Target, a helix-turn-helix domain protein from Planctomycetia: MFEKHGFGGQLRKARLNQGYSLRTFAKMIDVSSTYLSQVEQQKFPPVTASRAARIAEILGDDPDFWIGLADRIPEDLEPIIRRHPTTMPALIRVAGQLSDDELVDAISDVQARCNGSHALVGGEPK

Starting binder, a nanobody (VHH): EVQLVESGGGLVQAGESLRLSCAASGSRLVFLQQGWYRQPPGKQREGVAAITFLGKTTYAESVKGRFAISKANAKNTVYLQMNSLRPEDTAVYYCKVLTSRGSYWGQGTQVTVSS

This is the structural model for those sequences.
Amino acid sequence: MFEKHGFGGQLRKARLNQGYSLRTFAKMIDVSSTYLSQVEQQKFPPVTASRAARIAEILGDDPDFWIGLADRIPEDLEPIIRRHPTTMPALIRVAGQLSDDELVDAISDVQARCNGSHALVGGEPK
Amino acid sequence: EVQLVESGGGLVQAGESLRLSCAASGSRLVFLQQGWYRQPPGKQREGVAAITFLGKTTYAESVKGRFAISKANAKNTVYLQMNSLRPEDTAVYYCKVLTSRGSYWGQGTQVTVSS
Repeated sequence: MFEKHGFGGQLRKARLNQGYSLRTFAKMIDVSSTYLSQVEQQKFPPVTASRAARIAEILGDDPDFWIGLADRIPEDLEPIIRRHPTTMPALIRVAGQLSDDELVDAISDVQARCNGSHALVGGEPK
Repeated sequence: EVQLVESGGGLVQAGESLRLSCAASGSRLVFLQQGWYRQPPGKQREGVAAITFLGKTTYAESVKGRFAISKANAKNTVYLQMNSLRPEDTAVYYCKVLTSRGSYWGQGTQVTVSS
């Protein structure tokens, strides 16, 4: 039961829900069936970030879920932080104290500001 | 725990349209992604369309230009507009939501497209 929430357990559940055999899925992500079996049984660590993104693509899932479950950070976040090297880390540290529900509300508020300003790309904020 | 209820399936003629809905209820969760899958008769379940929390959409090649996914966050509902339906679109259509705890699936709704 508890193993079902880890990377391997979630992967096995998702693969089976979409009807993929172990052999077929292993081929699609370019690994051996033995390796995939060991990952799903959580005897091996989660896959690399690039393989997690490939898994997400095959399953039709947001890559952030599988990359995060593999204990990695999506690669596109680093340039965003570098563009705002003091304020973005501060925002992340403050927001990191929020609950999941509070984070949802905060994200919605930020999106509303972006939309209400007619997007910042090529425009002036209000 | 999340419960999903699909609606809007049925029998239609080729070339017609249907709109599927999937309403989510239960504990408040962040829906990282909502999507539609289908299982044609005798075939594996396959992805059809997905929309992320931030609104990015993806589609299977076979449905691009004909199907459109959208969501209404206030109603915890995801929609699939299916236009120019073909007999090969005949399948059981399943709603799926992806949360931080994993995915949840609906029970499915039958879509049958006759020629």

The site on the target includes an acidic loop (Gly60, Asp61, Asp62) flanked by helical Leu59 and Phe65. Gln10 and the stretch from Asn17 to Tyr20 form another part, and a helix contributes Asp100, Asp101, Val104, Ile107 and Gln111. Numbering is sequential along each chain, with no antibody scheme.

All structures and binding effects here are computed, and none is measured. Each candidate mutates the reference, the best nanobody so far, and is compared with it.

## Candidate 1: Leu98Arg

Leu98Arg, in CDR3, is predicted to be severely damaging. Leu98 packs against target Asp61 and Phe65, whereas the mutant cannot be placed reliably. Despite the acidic loop nearby, the position probably needs a nonpolar side chain against the aromatic ring.

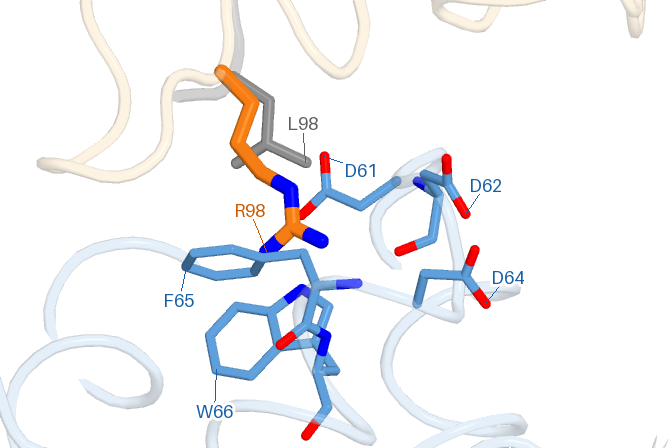
Leu98Arg overlaid on the reference pose, with the old side chain gray, the new one orange and target residues, including Asp61 and Phe65, blue. In every panel, a dashed line is a polar contact in that particular model; the text follows the consensus of the predictions, so the two can differ.

## Candidate 2: Gln33Asn + Lys96Ala

The predicted effect of Gln33Asn + Lys96Ala is negative. In CDR1, Gln33 hydrogen-bonds to the backbone of target Gly60 and Asp62, while Lys96 in CDR3 forms a salt bridge with target Asp61. The mutant's binding mode is uncertain. Shortening the amide and removing the charge could each loosen the hold on this loop.

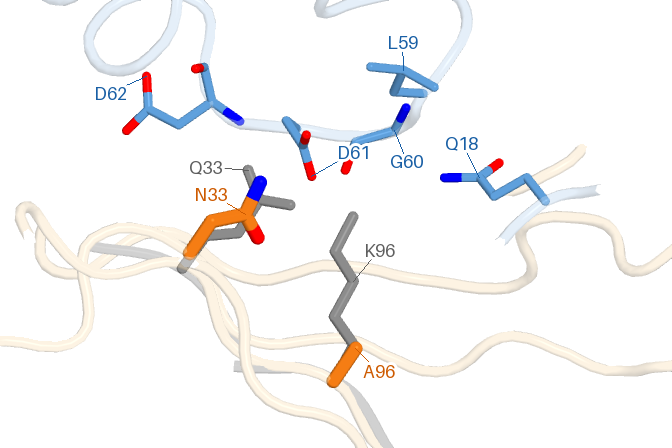
Gln33Asn + Lys96Ala overlaid on the reference pose, near target Gln18 and Leu59 to Asp62.

## Candidate 3: Arg101Gly

Arg101Gly, in CDR3, is predicted to stabilize the complex and becomes the reference. Both residues hydrogen-bond to target Gln10 through their backbone, so the long side chain appears dispensable. Elsewhere, binder Arg28 loses its salt bridge to target Asp105. The contacts do not explain the gain, though glycine may let the loop turn more easily.

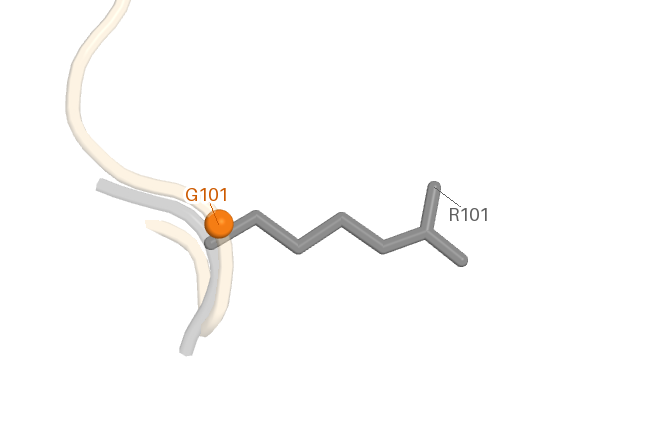
Arg101Gly, with no target residue near enough to draw.

## Candidate 4: Phe53Leu

For Phe53Leu, in CDR2, the predicted effect is positive, and the mutation is kept. Phenylalanine rests against target Val104 and Ile107, which leucine only grazes. A smaller hydrophobic side chain may fit beside this helix more comfortably, even with less contact.

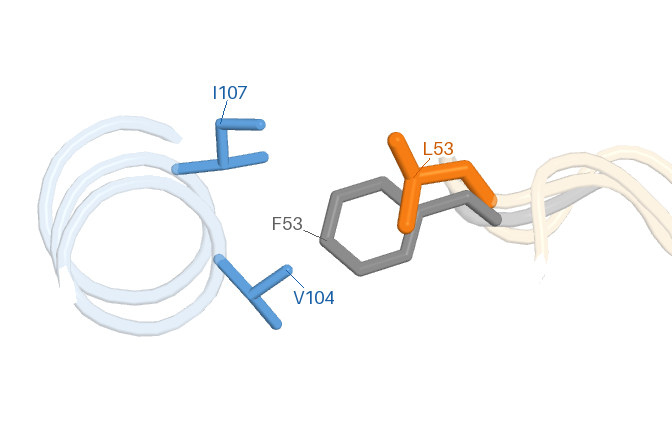
Phe53Leu beside target Val104 and Ile107.

## Candidate 5: Thr99Pro

Thr99Pro is predicted to destabilize the complex greatly. Thr99, in CDR3, has only marginal contact with target Phe65, yet the mutant has no dependable docked position. Proline removes a backbone NH and restricts the chain, which may distort the loop next to binder Leu98.

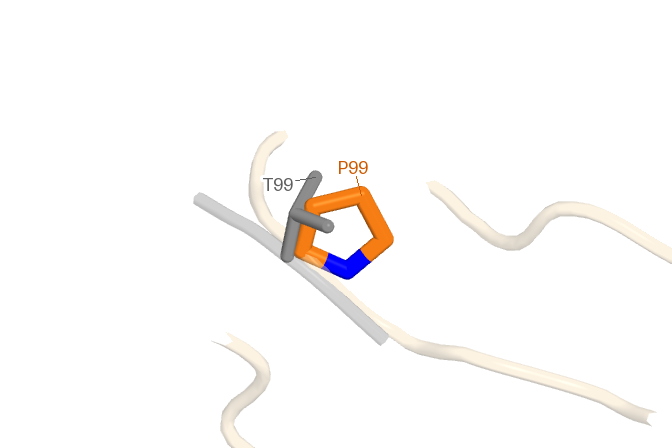
Thr99Pro overlaid on the reference pose, with no target residue in drawing range.

## Candidate 6: Leu98Asp

Leu98Asp has a strongly negative predicted effect. Leucine's packing against target Asp61 and Phe65 gives way to an unresolved binding mode. Aspartate could be repelled by the acidic loop, but arginine also fares badly, so loss of hydrophobic packing is the likelier shared cause.

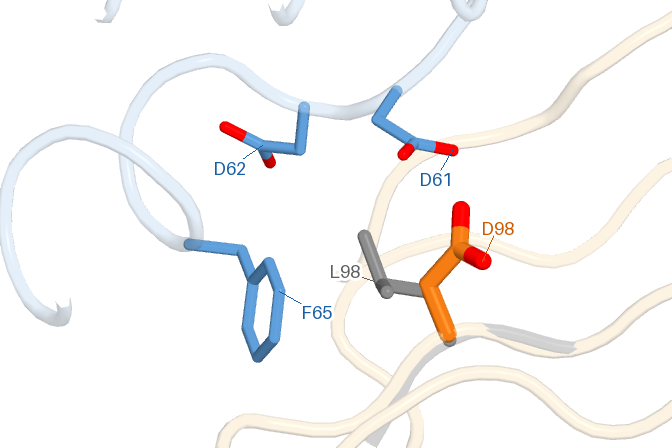
Leu98Asp overlaid on the reference pose, near target Asp61, Asp62 and Phe65.

## Candidate 7: Leu54Phe

In CDR2, Leu54Phe is predicted to be highly damaging. The backbone of Leu54 hydrogen-bonds to target Gln111. Phenylalanine loses that bond and leans on target Ile107, while binder Val30 loses its packing with target Asp100. The bulky ring may disturb how both CDR1 and CDR2 meet the helix.

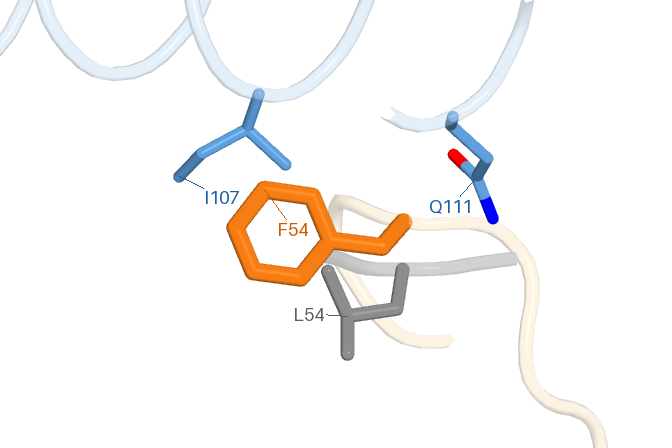
Leu54Phe beside target Ile107 and Gln111.

## Candidate 8: Thr99Ile

Thr99Ile is predicted to be tolerated, with no clear gain, and is not kept. Like threonine, isoleucine just brushes target Phe65, although binder Leu32 gains packing with target Asp62. The hydroxyl seems unnecessary, which supports a backbone explanation for the proline result.

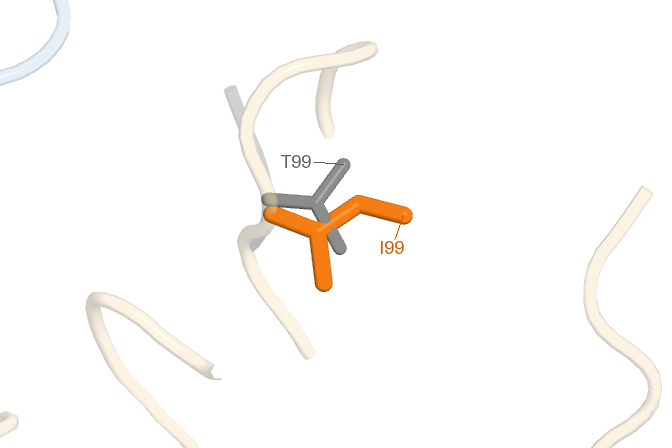
Thr99Ile, with no target residue close enough to show.

## Candidate 9: Ser100Pro

Ser100Pro, in CDR3, is predicted to be advantageous and joins the reference. Serine lightly touches target Phe65, and proline adds a faint contact with target Asp100. Elsewhere, binder Val30 now packs against target Asp101, and binder Leu53 against target Val104. Proline may hold CDR3 in a shape that seats the other loops better.

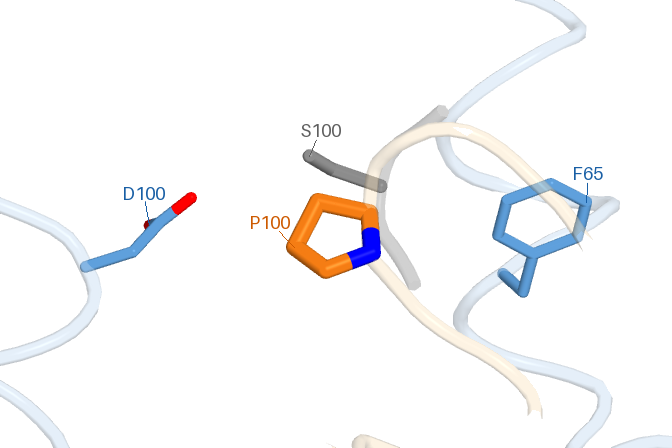
Ser100Pro near target Phe65 and Asp100.

## Candidate 10: Gln33Asn + Gly102Asp

Together, Gln33Asn + Gly102Asp are predicted to destabilize the complex sharply. Asn33 still packs against target Asp62 but lacks glutamine's hydrogen bonds to the loop backbone. In CDR3, Gly102 only skims target Gln10 and Phe65, whereas Asp102 forms a salt bridge with target Lys13.

The nanobody shifts, gaining contacts such as a hydrogen bond from its Tyr37 to target Asp61. Its Val30 comes off target Asp100 and Asp101, and its Leu32 off target Phe65. Asparagine may be too short for the original bonds, but either mutation could drive the shift.

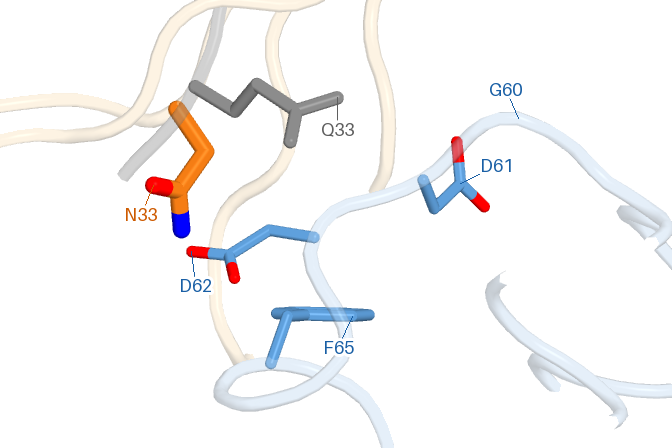
Gln33Asn with target Gly60, Asp61, Asp62 and Phe65.

## Candidate 11: Pro100Val

The predicted effect of Pro100Val is negative. Valine retains proline's light touch on target Phe65 but not on target Asp100. Binder Val30 loses its packing with target Asp101, and framework Tyr37 and Gln44 lose hydrogen bonds to the backbone of target Gly60 and Gln18, respectively. Since proline outperforms both serine and valine, its backbone constraint probably matters more than nonpolar character.

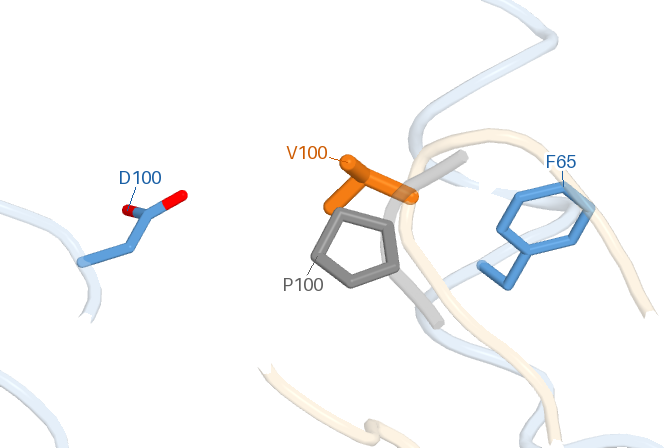
Pro100Val near target Phe65 and Asp100.

## Candidate 12: Phe31Ile + Gln34Met

Phe31Ile + Gln34Met, both in CDR1, are predicted to stabilize the complex, and the pair is carried forward. Neither position contacts the target consistently, before or after. Packing is even lost between binder Val30 and target Val104, and between binder Leu32 and target Phe65. The interface offers no explanation, though better packing within the nanobody is possible. Neither mutation can be credited alone.

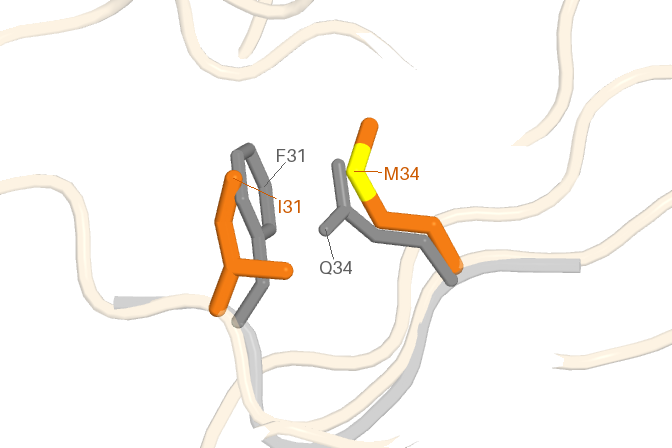
Phe31Ile + Gln34Met, with no target residue near enough to draw.

## Candidate 13: Gln33Leu + Ala50Leu

For Gln33Leu + Ala50Leu, the predicted effect is strongly negative. Leu33 preserves packing against target Asp61 and Asp62, but its side chain cannot hydrogen-bond to the loop. In CDR2, Leu50 presses on target Gly60, which alanine hardly reaches. Binder Tyr37 gains packing with target Gln18, while binder Lys96 loses its hydrogen bond to that residue. Added nonpolar contact apparently cannot replace the polar bonds, though crowding at position 50 may also contribute.

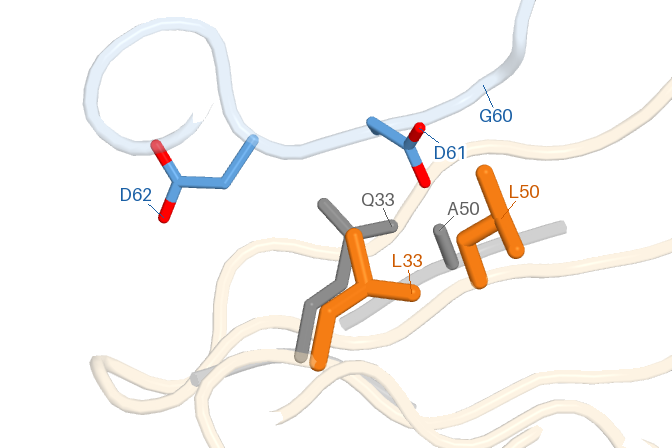
Gln33Leu + Ala50Leu at target Gly60, Asp61 and Asp62.

## Candidate 14: Leu54Lys + Tyr104Gln

Leu54Lys + Tyr104Gln is predicted to be damaging. In the current reference, Leu54 only brushes target Ile107 and Gln111. Lysine adds a salt bridge to target Asp64 and a backbone hydrogen bond to target Gln111. Binder position 104, in CDR3, has no lasting contact as either residue.

Binder Thr52 gains packing with target Asp62, but binder Lys96 again loses its bond to target Gln18. An exposed salt bridge may be worth little, or the tyrosine may support CDR3. The pair does not separate these possibilities.

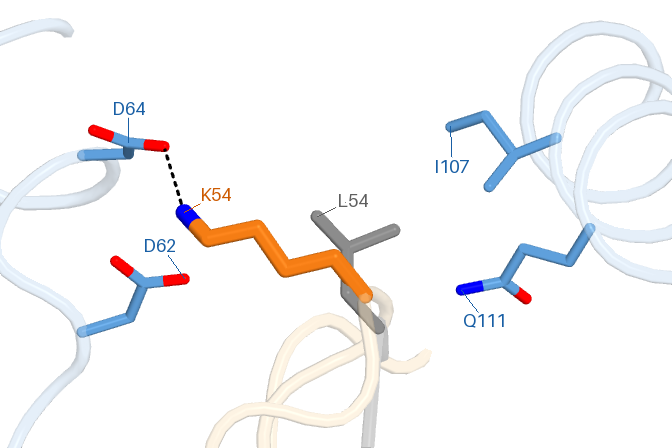
Leu54Lys with target Asp62, Asp64, Ile107 and Gln111.

## Candidate 15: Val30Ile

Val30Ile, in CDR1, has an essentially neutral predicted effect and is not adopted. Isoleucine keeps valine's packing against target Asp100 and Asp101 and also reaches target Val104. There seems to be room for the extra carbon, but little benefit.

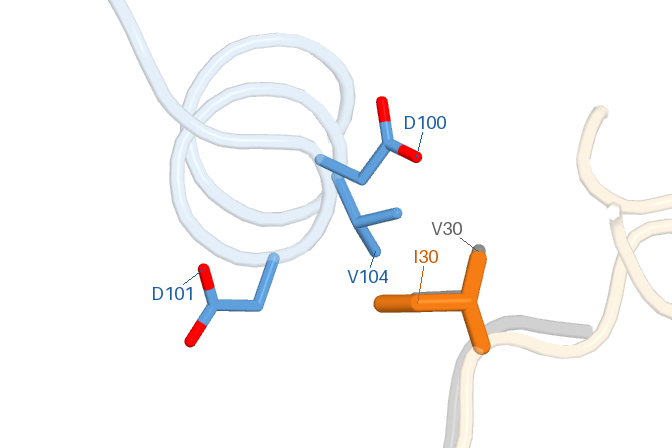
Val30Ile against target Asp100, Asp101 and Val104.

## The resulting nanobody

The best design overall is candidate 12, carrying Phe31Ile + Gln34Met + Phe53Leu + Ser100Pro + Arg101Gly. It is predicted to be far better than the starting nanobody, and its interface is modelled with confidence.

Final sequence: EVQLVESGGGLVQAGESLRLSCAASGSRLVILQMGWYRQPPGKQREGVAAITLLGKTTYAESVKGRFAISKANAKNTVYLQMNSLRPEDTAVYYCKVLTPGGSYWGQGTQVTVSS

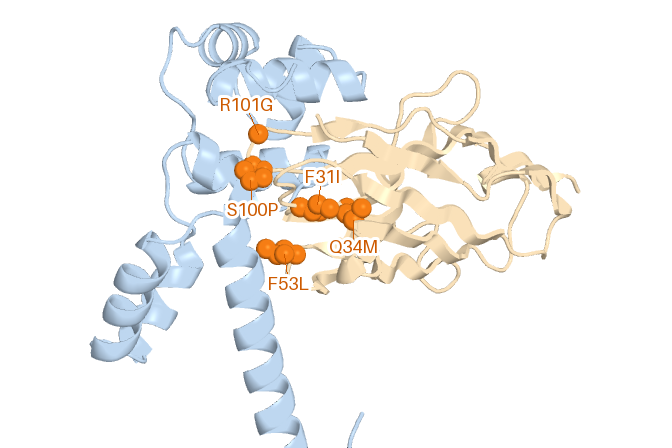
The whole final complex, with the target pale blue, the binder pale orange and the side chains that differ from the start as orange spheres.

## What the target wants

At the target's acidic loop, the predictions favor polar partners: binder Gln33 and Tyr37 bonding to its backbone, and Lys96 pairing with target Asp61. Positions 33 and 96 are mutated only in pairs, so their individual weight is uncertain. Binder Leu98 supplies hydrophobic packing against target Phe65, and binder Gln44, Lys96 and Trp105 gather around target Gln18.

Along the target helix from Asp100 to Gln111, the predictions favor modest aliphatic side chains on the binder: valine or isoleucine at 30, and leucine at 53 and 54. In CDR3 they favor proline at 100 and glycine at 101, whose backbone bonds to target Gln10. Binder Ile31 and Met34 help as a pair, without steady target contact.

The predictions argue against either charge at binder position 98, proline at 99, phenylalanine at 53 or 54, and combinations that give up Gln33. Added contacts alone are a poor guide, since both candidates that introduce a salt bridge at a mutated position are predicted to bind less well.